# Mutating an antibody Fv against a TonB domain protein

The target is a TonB domain protein from Acinetobacter baumannii.

Target sequence: MQQSLVEAEKYKQQYQKKIFKIWNVPPSSVGMSASVKVFLSDTGEIEQIIFLDKEDQKFKSSIEKAIWRASPFVLPSNPEVRKQVRKFNIKFTAK

Starting Fv, numbered sequentially along each chain: VH: QVQLQQSGAELVKPGASVKLSCKASGYDFARYYLYWVKQRPGQGLEWIGEILPLLDSINFNEKFKSKATLTVDKSSSTAYMQLSSLTSEDSAVYYCTRHGVNQYWGQGTLVTVSA VL: DIQMTQSPASLSVSVGETVTITCRASENVFNSVAWYQQKQGKSPQLLVYAATRLADGVPSRFSGSGSGTQYSLKINSLQSEDFGSYYCQHFILVPLTFGGGTKLEIK

All structures here are predicted, and the binding outcomes are computed from them rather than measured.

## H:p.Arg31Lys, H:p.Ser57Asn and L:p.Phe30Ser

Binder residues carry H: (heavy) or L: (light), and target residues have no prefix. In the starting design, our first parent, H:Arg31 hydrogen-bonds to the backbone of Ile46 and Glu47 and rests against Trp68. H:Ser57 touches Lys65, while L:Phe30 lies across Lys17, Lys18 and Lys21.

The variant ranks far lower. H:Asn57 still meets Lys65, but H:Lys31 keeps only Trp68, and L:Ser30 merely grazes Lys21. Losing both the backbone bonds and the cover over the lysines probably contributes.

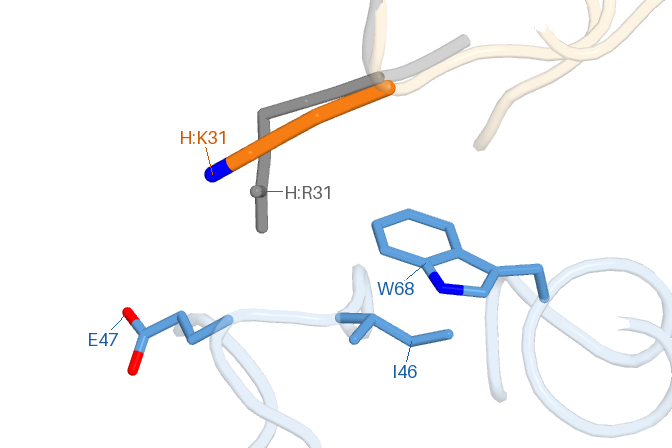
H:p.Arg31Lys beside Ile46, Glu47 and Trp68, with the old side chain gray, the new one orange and target residues blue. Each close-up shows one of several predicted models, with close polar atoms joined by dashes; only those that persist from model to model count as bonds in the text.

## H:p.Tyr32Ile, H:p.Glu50Arg and L:p.Phe91Gln

H:Tyr32 leans on Glu45 and hydrogen-bonds to it. H:Glu50 forms a salt bridge with Arg69, which L:Phe91 only brushes.

Predicted binding is much weaker, and the Fv docks differently. H:Arg50 pairs with Glu64, H:Ile32 skims Gln48 and Ile50, and L:Gln91 skims Trp68. Placing a positive charge opposite Arg69 is a plausible cause, though it is not tested alone.

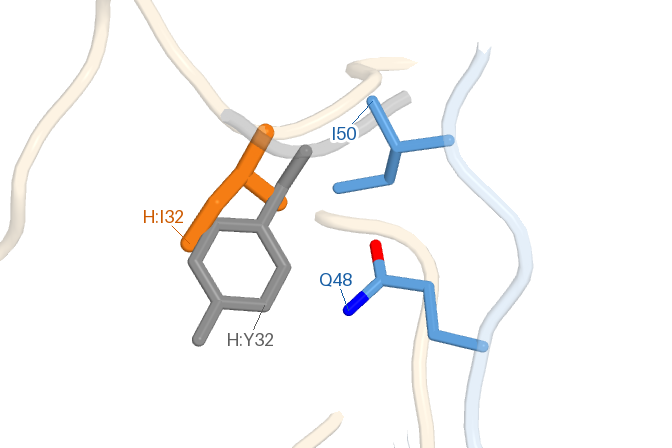
H:p.Tyr32Ile near Gln48 and Ile50, with the parent overlaid on the new pose.

## H:p.Tyr32His, H:p.Leu55Trp and H:p.His99Leu

H:Tyr32 bonds to Glu45, and H:Leu55 nestles against Glu64, Lys65 and Trp68 on a target helix. H:His99 lightly touches Arg69, Ser71 and Pro72.

This combination ranks far below the parent. No reliable binding pose emerges, so contacts cannot explain the result. Tryptophan may be too bulky for the leucine's place, but that is conjecture.

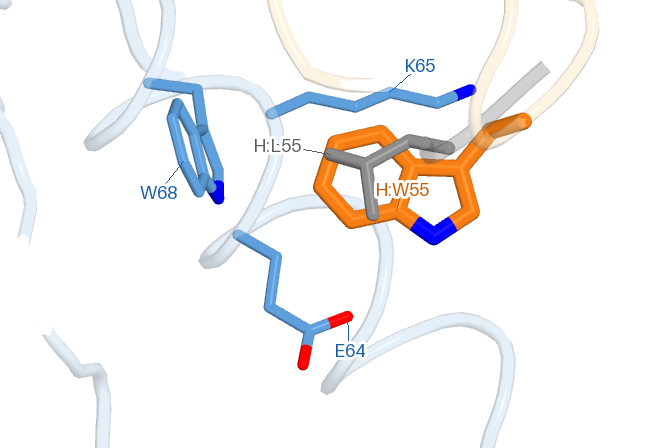
H:p.Leu55Trp with Glu64, Lys65 and Trp68.

## H:p.Tyr33Asp

The ring of H:Tyr33, in CDR-H1, lies against Trp68 and Arg69.

The mutation is expected to reduce affinity. H:Asp33 forms salt bridges with Lys65 and Arg69, and H:Glu50 gains one with Lys65. However, the pose shifts, and H:Arg31 loses its backbone bonds and its contact with Trp68. The new charge pairs apparently cannot replace the original fit.

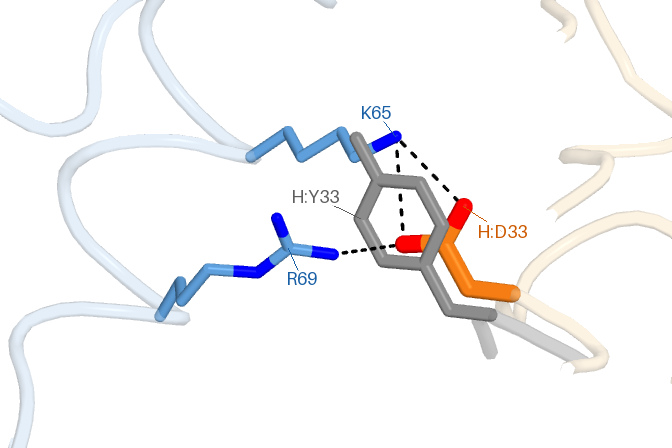
H:p.Tyr33Asp with Lys65 and Arg69, the parent superimposed on the new pose.

## L:p.Tyr49Trp

L:Tyr49 is a framework residue that sits against Pro72 in a target loop.

The variant is predicted to bind more weakly. Aromatic rings often pair well with proline, and tryptophan still meets Pro72, so the contacts leave this loss unexplained.

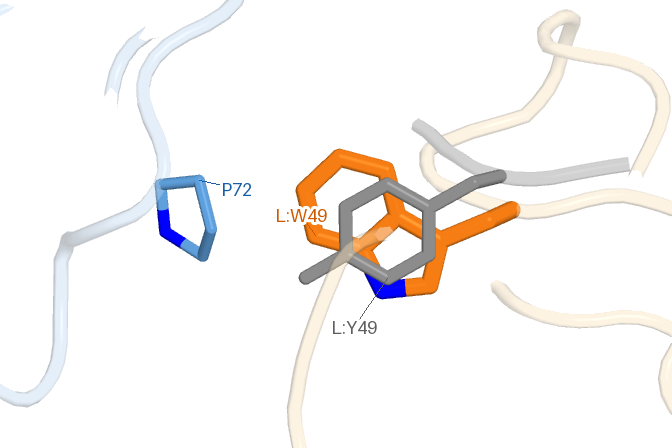
L:p.Tyr49Trp beside Pro72.

## L:p.Ser32Ala

In CDR-L1, L:Ser32 makes a hydrogen bond with Lys18.

With alanine here, the design ranks lower. The new side chain hardly reaches Lys18, and L:Phe30 loses that lysine too. Since only a hydroxyl is removed, its bond likely helps hold Lys18 against the loop.

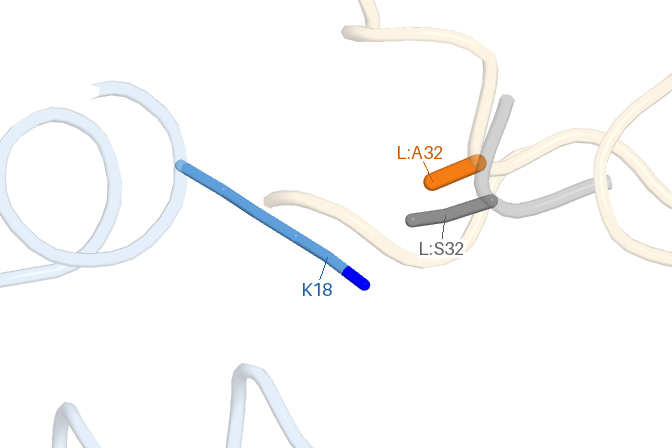
L:p.Ser32Ala beside Lys18.

## H:p.Gly100Tyr, L:p.Glu27Asp and L:p.Ala50Trp

H:Gly100 makes glancing contact with Glu45 and Pro72, as L:Ala50 does with Val74. L:Glu27 forms a salt bridge with Lys21.

Expected affinity falls sharply. L:Asp27 keeps the bridge, H:Tyr100 presses on Pro72, and L:Trp50 covers Phe73 and Val74. Meanwhile, H:Tyr35 loses its hydrogen bond to Arg69, H:Val101 leaves Glu45, and L:Phe30 leaves Lys18. The large rings may gain their contacts by displacing others.

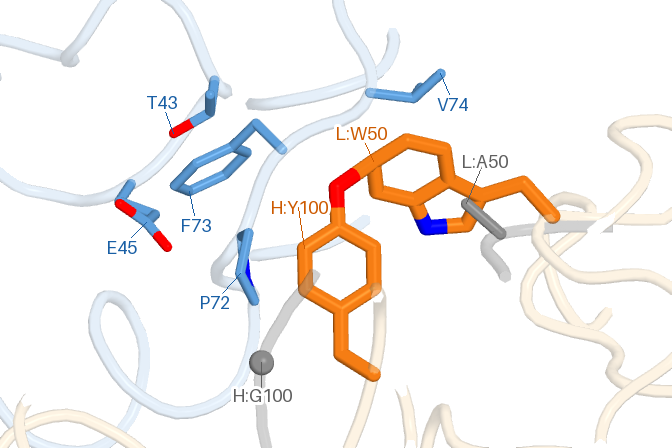
L:p.Ala50Trp and H:p.Gly100Tyr with Thr43, Glu45, Pro72, Phe73 and Val74.

## L:p.Phe91Tyr

L:Phe91, in CDR-L3, has only marginal contact with Arg69.

The ranking is essentially unchanged, and the parent stays. Tyrosine is just as peripheral to Arg69, suggesting that its hydroxyl finds no useful partner.

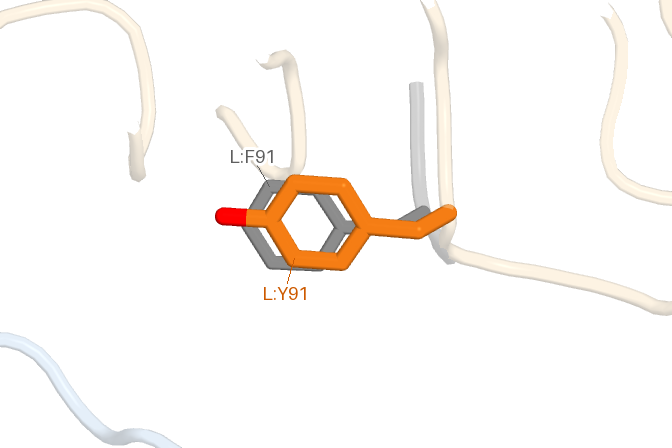
L:p.Phe91Tyr, with no target residue near enough to draw.

## H:p.Gly100Ser, L:p.Ile92Phe and L:p.Leu93Lys

H:Gly100 borders Glu45 and Pro72. In CDR-L3, L:Ile92 contacts Lys18 and Ile22, while L:Leu93 contacts Lys21 and Ile22.

Together, the mutations are expected to reduce affinity. H:Ser100 gains a hydrogen bond to Glu45, but L:Phe92 trades Ile22 for Lys21, and L:Lys93 scarcely reaches Ile22. The L:Glu27 salt bridge disappears, as do the contacts of H:Val101 with Glu45 and L:Phe30 with Lys18. Uncovering hydrophobic Ile22 and adding positive charge near a lysine-rich helix could both be costly.

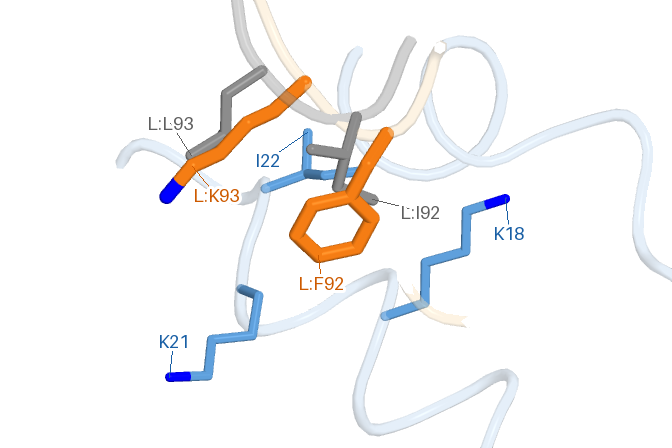
L:p.Ile92Phe and L:p.Leu93Lys with Lys18, Lys21 and Ile22.

## H:p.Val101Pro, L:p.Glu27Ser and L:p.Ser32Thr

H:Val101 fits against the loop residues Thr43, Glu45 and Pro72. L:Glu27 pairs with Lys21, and L:Ser32 bonds to Lys18.

The variant ranks much lower, and its placement on the target is too uncertain to interpret. Proline could distort CDR-H3, and serine lacks the charge to pair with Lys21, but neither effect is isolated.

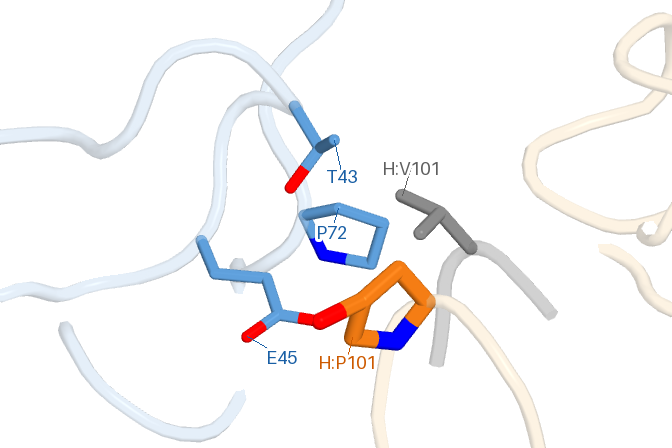
H:p.Val101Pro with Thr43, Glu45 and Pro72.

## L:p.Phe30Leu

L:Phe30 spans Lys17, Lys18 and Lys21 along their helix.

This variant is predicted to bind more tightly and becomes the parent. Leucine keeps all three lysines, although H:Tyr35 loses its bond to Arg69, so the contacts do not account for the gain. A smaller, branched side chain may simply fit the lysines' hydrocarbon stems better.

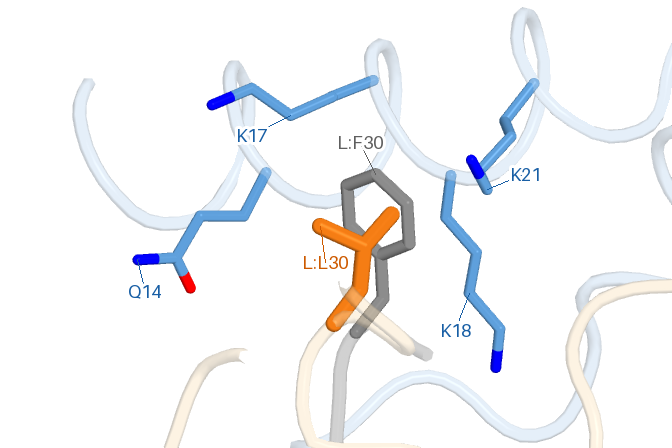
L:p.Phe30Leu with Gln14, Lys17, Lys18 and Lys21.

## L:p.Ile92Trp

In the new parent, L:Ile92 touches Lys18, Lys21 and Ile22.

Tryptophan ranks lower. It retains only Lys18, adding a backbone hydrogen bond to it. New contacts appear at Gln14 and Val74, but H:Tyr32 releases Glu45 and L:Leu30 releases Lys17. Like phenylalanine earlier, tryptophan gives up Ile22, which suggests that aromatic rings fit poorly here.

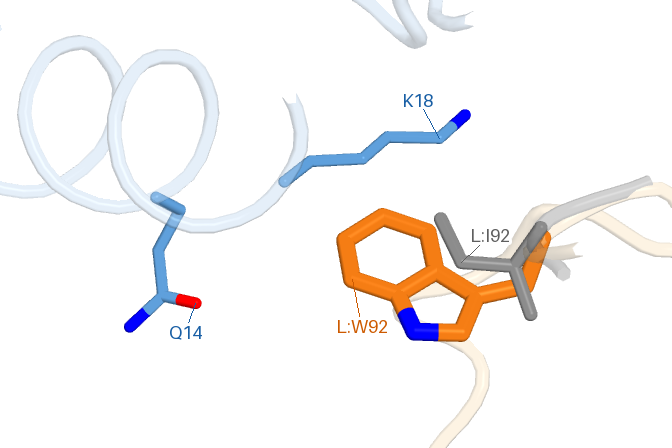
L:p.Ile92Trp with Gln14 and Lys18, the parent overlaid on the new pose.

## H:p.Pro53Leu, H:p.Asn102Gln and L:p.Ile92Leu

Neither H:Pro53 nor H:Asn102 touches the target consistently, whereas L:Ile92 meets Lys18, Lys21 and Ile22.

These mutations are expected to enhance affinity, and all three are carried forward. L:Leu92 keeps the same partners, and L:Leu93 regains contact with Ile22. The two heavy-chain positions still lack steady partners. Leucine may seat CDR-L3 better, though indirect effects from the heavy-chain loops are also possible.

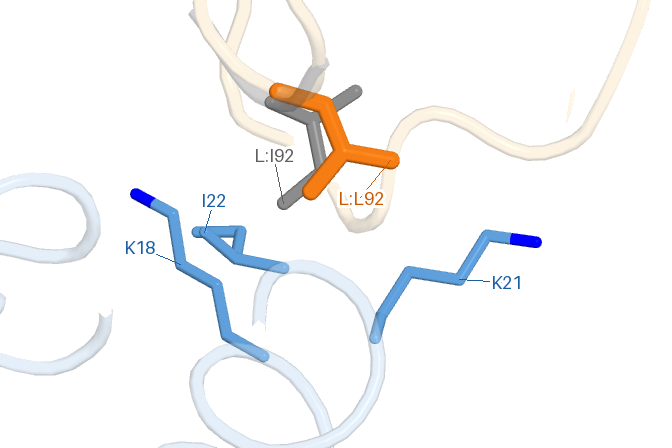
L:p.Ile92Leu with Lys18, Lys21 and Ile22.

## H:p.Tyr32Phe, H:p.Gly100Ser and L:p.Ser32Asp

H:Tyr32 hydrogen-bonds to Glu45, H:Gly100 grazes Glu45 and Pro72, and L:Ser32 bonds to Lys18.

Predicted affinity stays about level, so the parent is retained. L:Asp32 forms a salt bridge with Lys18, H:Phe32 touches Glu45 without a hydrogen bond, and H:Ser100 remains marginal. L:Tyr49 gains Val74, but H:Val101 loses Thr43 and Glu45, and L:Leu30 loses Lys21. Gains and losses may cancel.

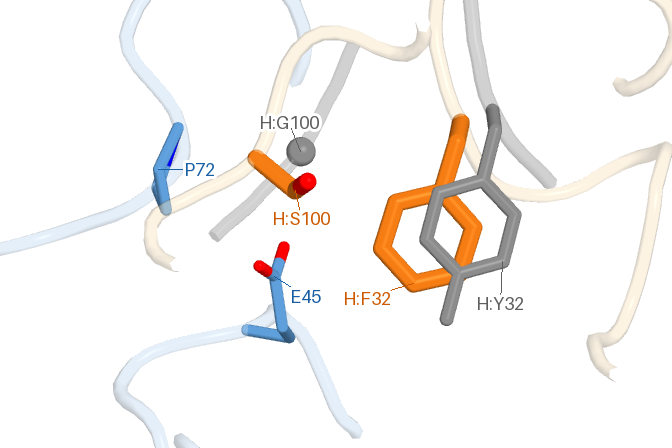
H:p.Tyr32Phe and H:p.Gly100Ser with Glu45 and Pro72.

## H:p.His99Gln, L:p.Arg53Gln and L:p.Phe91Gly

In this parent, H:His99 brushes Ser71 and Pro72, and L:Phe91 brushes Lys18. L:Arg53 rests on Val74 and hydrogen-bonds to the backbone of Leu75.

The variant ranks higher and replaces the parent. L:Gln53 keeps only Val74, H:Gln99 has no consistent partner, and L:Gly91 just reaches Arg69. H:Tyr32 lets go of Glu45, while H:Val101 gains a backbone hydrogen bond to it and L:Tyr49 settles against Pro72. Trimming side chains may let neighboring residues fit better, but no single mutation can take the credit.

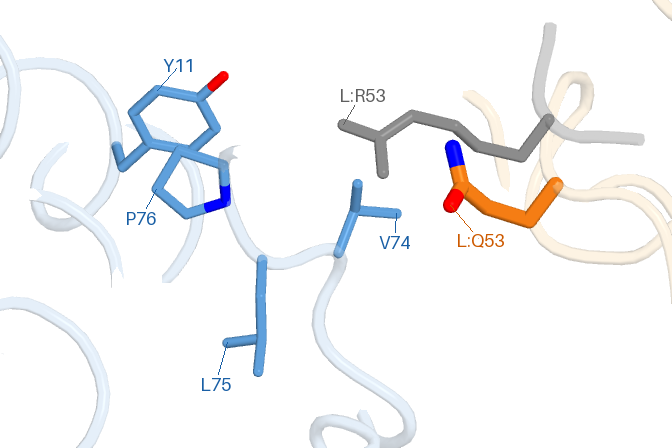
L:p.Arg53Gln with Tyr11, Val74, Leu75 and Pro76.

## The resulting design

That last variant is the best overall and ranks far above the start. It carries H:p.Pro53Leu, H:p.His99Gln, H:p.Asn102Gln, L:p.Phe30Leu, L:p.Arg53Gln, L:p.Phe91Gly and L:p.Ile92Leu.

Final Fv: VH: QVQLQQSGAELVKPGASVKLSCKASGYDFARYYLYWVKQRPGQGLEWIGEILLLLDSINFNEKFKSKATLTVDKSSSTAYMQLSSLTSEDSAVYYCTRQGVQQYWGQGTLVTVSA VL: DIQMTQSPASLSVSVGETVTITCRASENVLNSVAWYQQKQGKSPQLLVYAATQLADGVPSRFSGSGSGTQYSLKINSLQSEDFGSYYCQHGLLVPLTFGGGTKLEIK

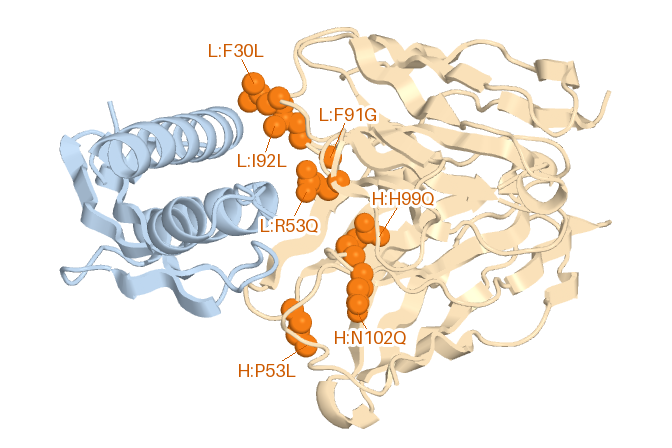
The final complex, with the target pale blue, the binder pale orange and side chains that differ from the start as orange spheres.

## What this target wants from a binder

Along the helix bearing Lys17, Lys18, Lys21 and Ile22, the predictions favor medium-sized aliphatic side chains, namely L:Leu30, L:Leu92 and L:Leu93. Polar partners sit beside them, with acidic L:Glu27 for Lys21 and a hydrogen-bond acceptor such as L:Ser32 for Lys18.

Around Trp68 and Arg69, the favored designs keep hydrophobic H:Leu52, H:Leu54 and H:Leu55, aromatic H:Tyr33 and acidic H:Glu50. They also keep H:Arg31 to bond with the backbone of Ile46 and Glu47. On the target's loops, compact H:Val101 meets Thr43, Glu45 and Pro72, L:Tyr49 covers Pro72, and L:Gln53 touches Val74. Several of these residues are changed only in combination or never, so their roles are less certain.

Single mutations argue against tryptophan in place of L:Tyr49 or L:Ile92, aspartate in place of H:Tyr33, and removal of the L:Ser32 hydroxyl. Combined mutations also caution against positive charges facing Arg69 or the lysine-rich helix. Overall, the predictions favor refining the existing fit over adding large rings or salt bridges that disturb it.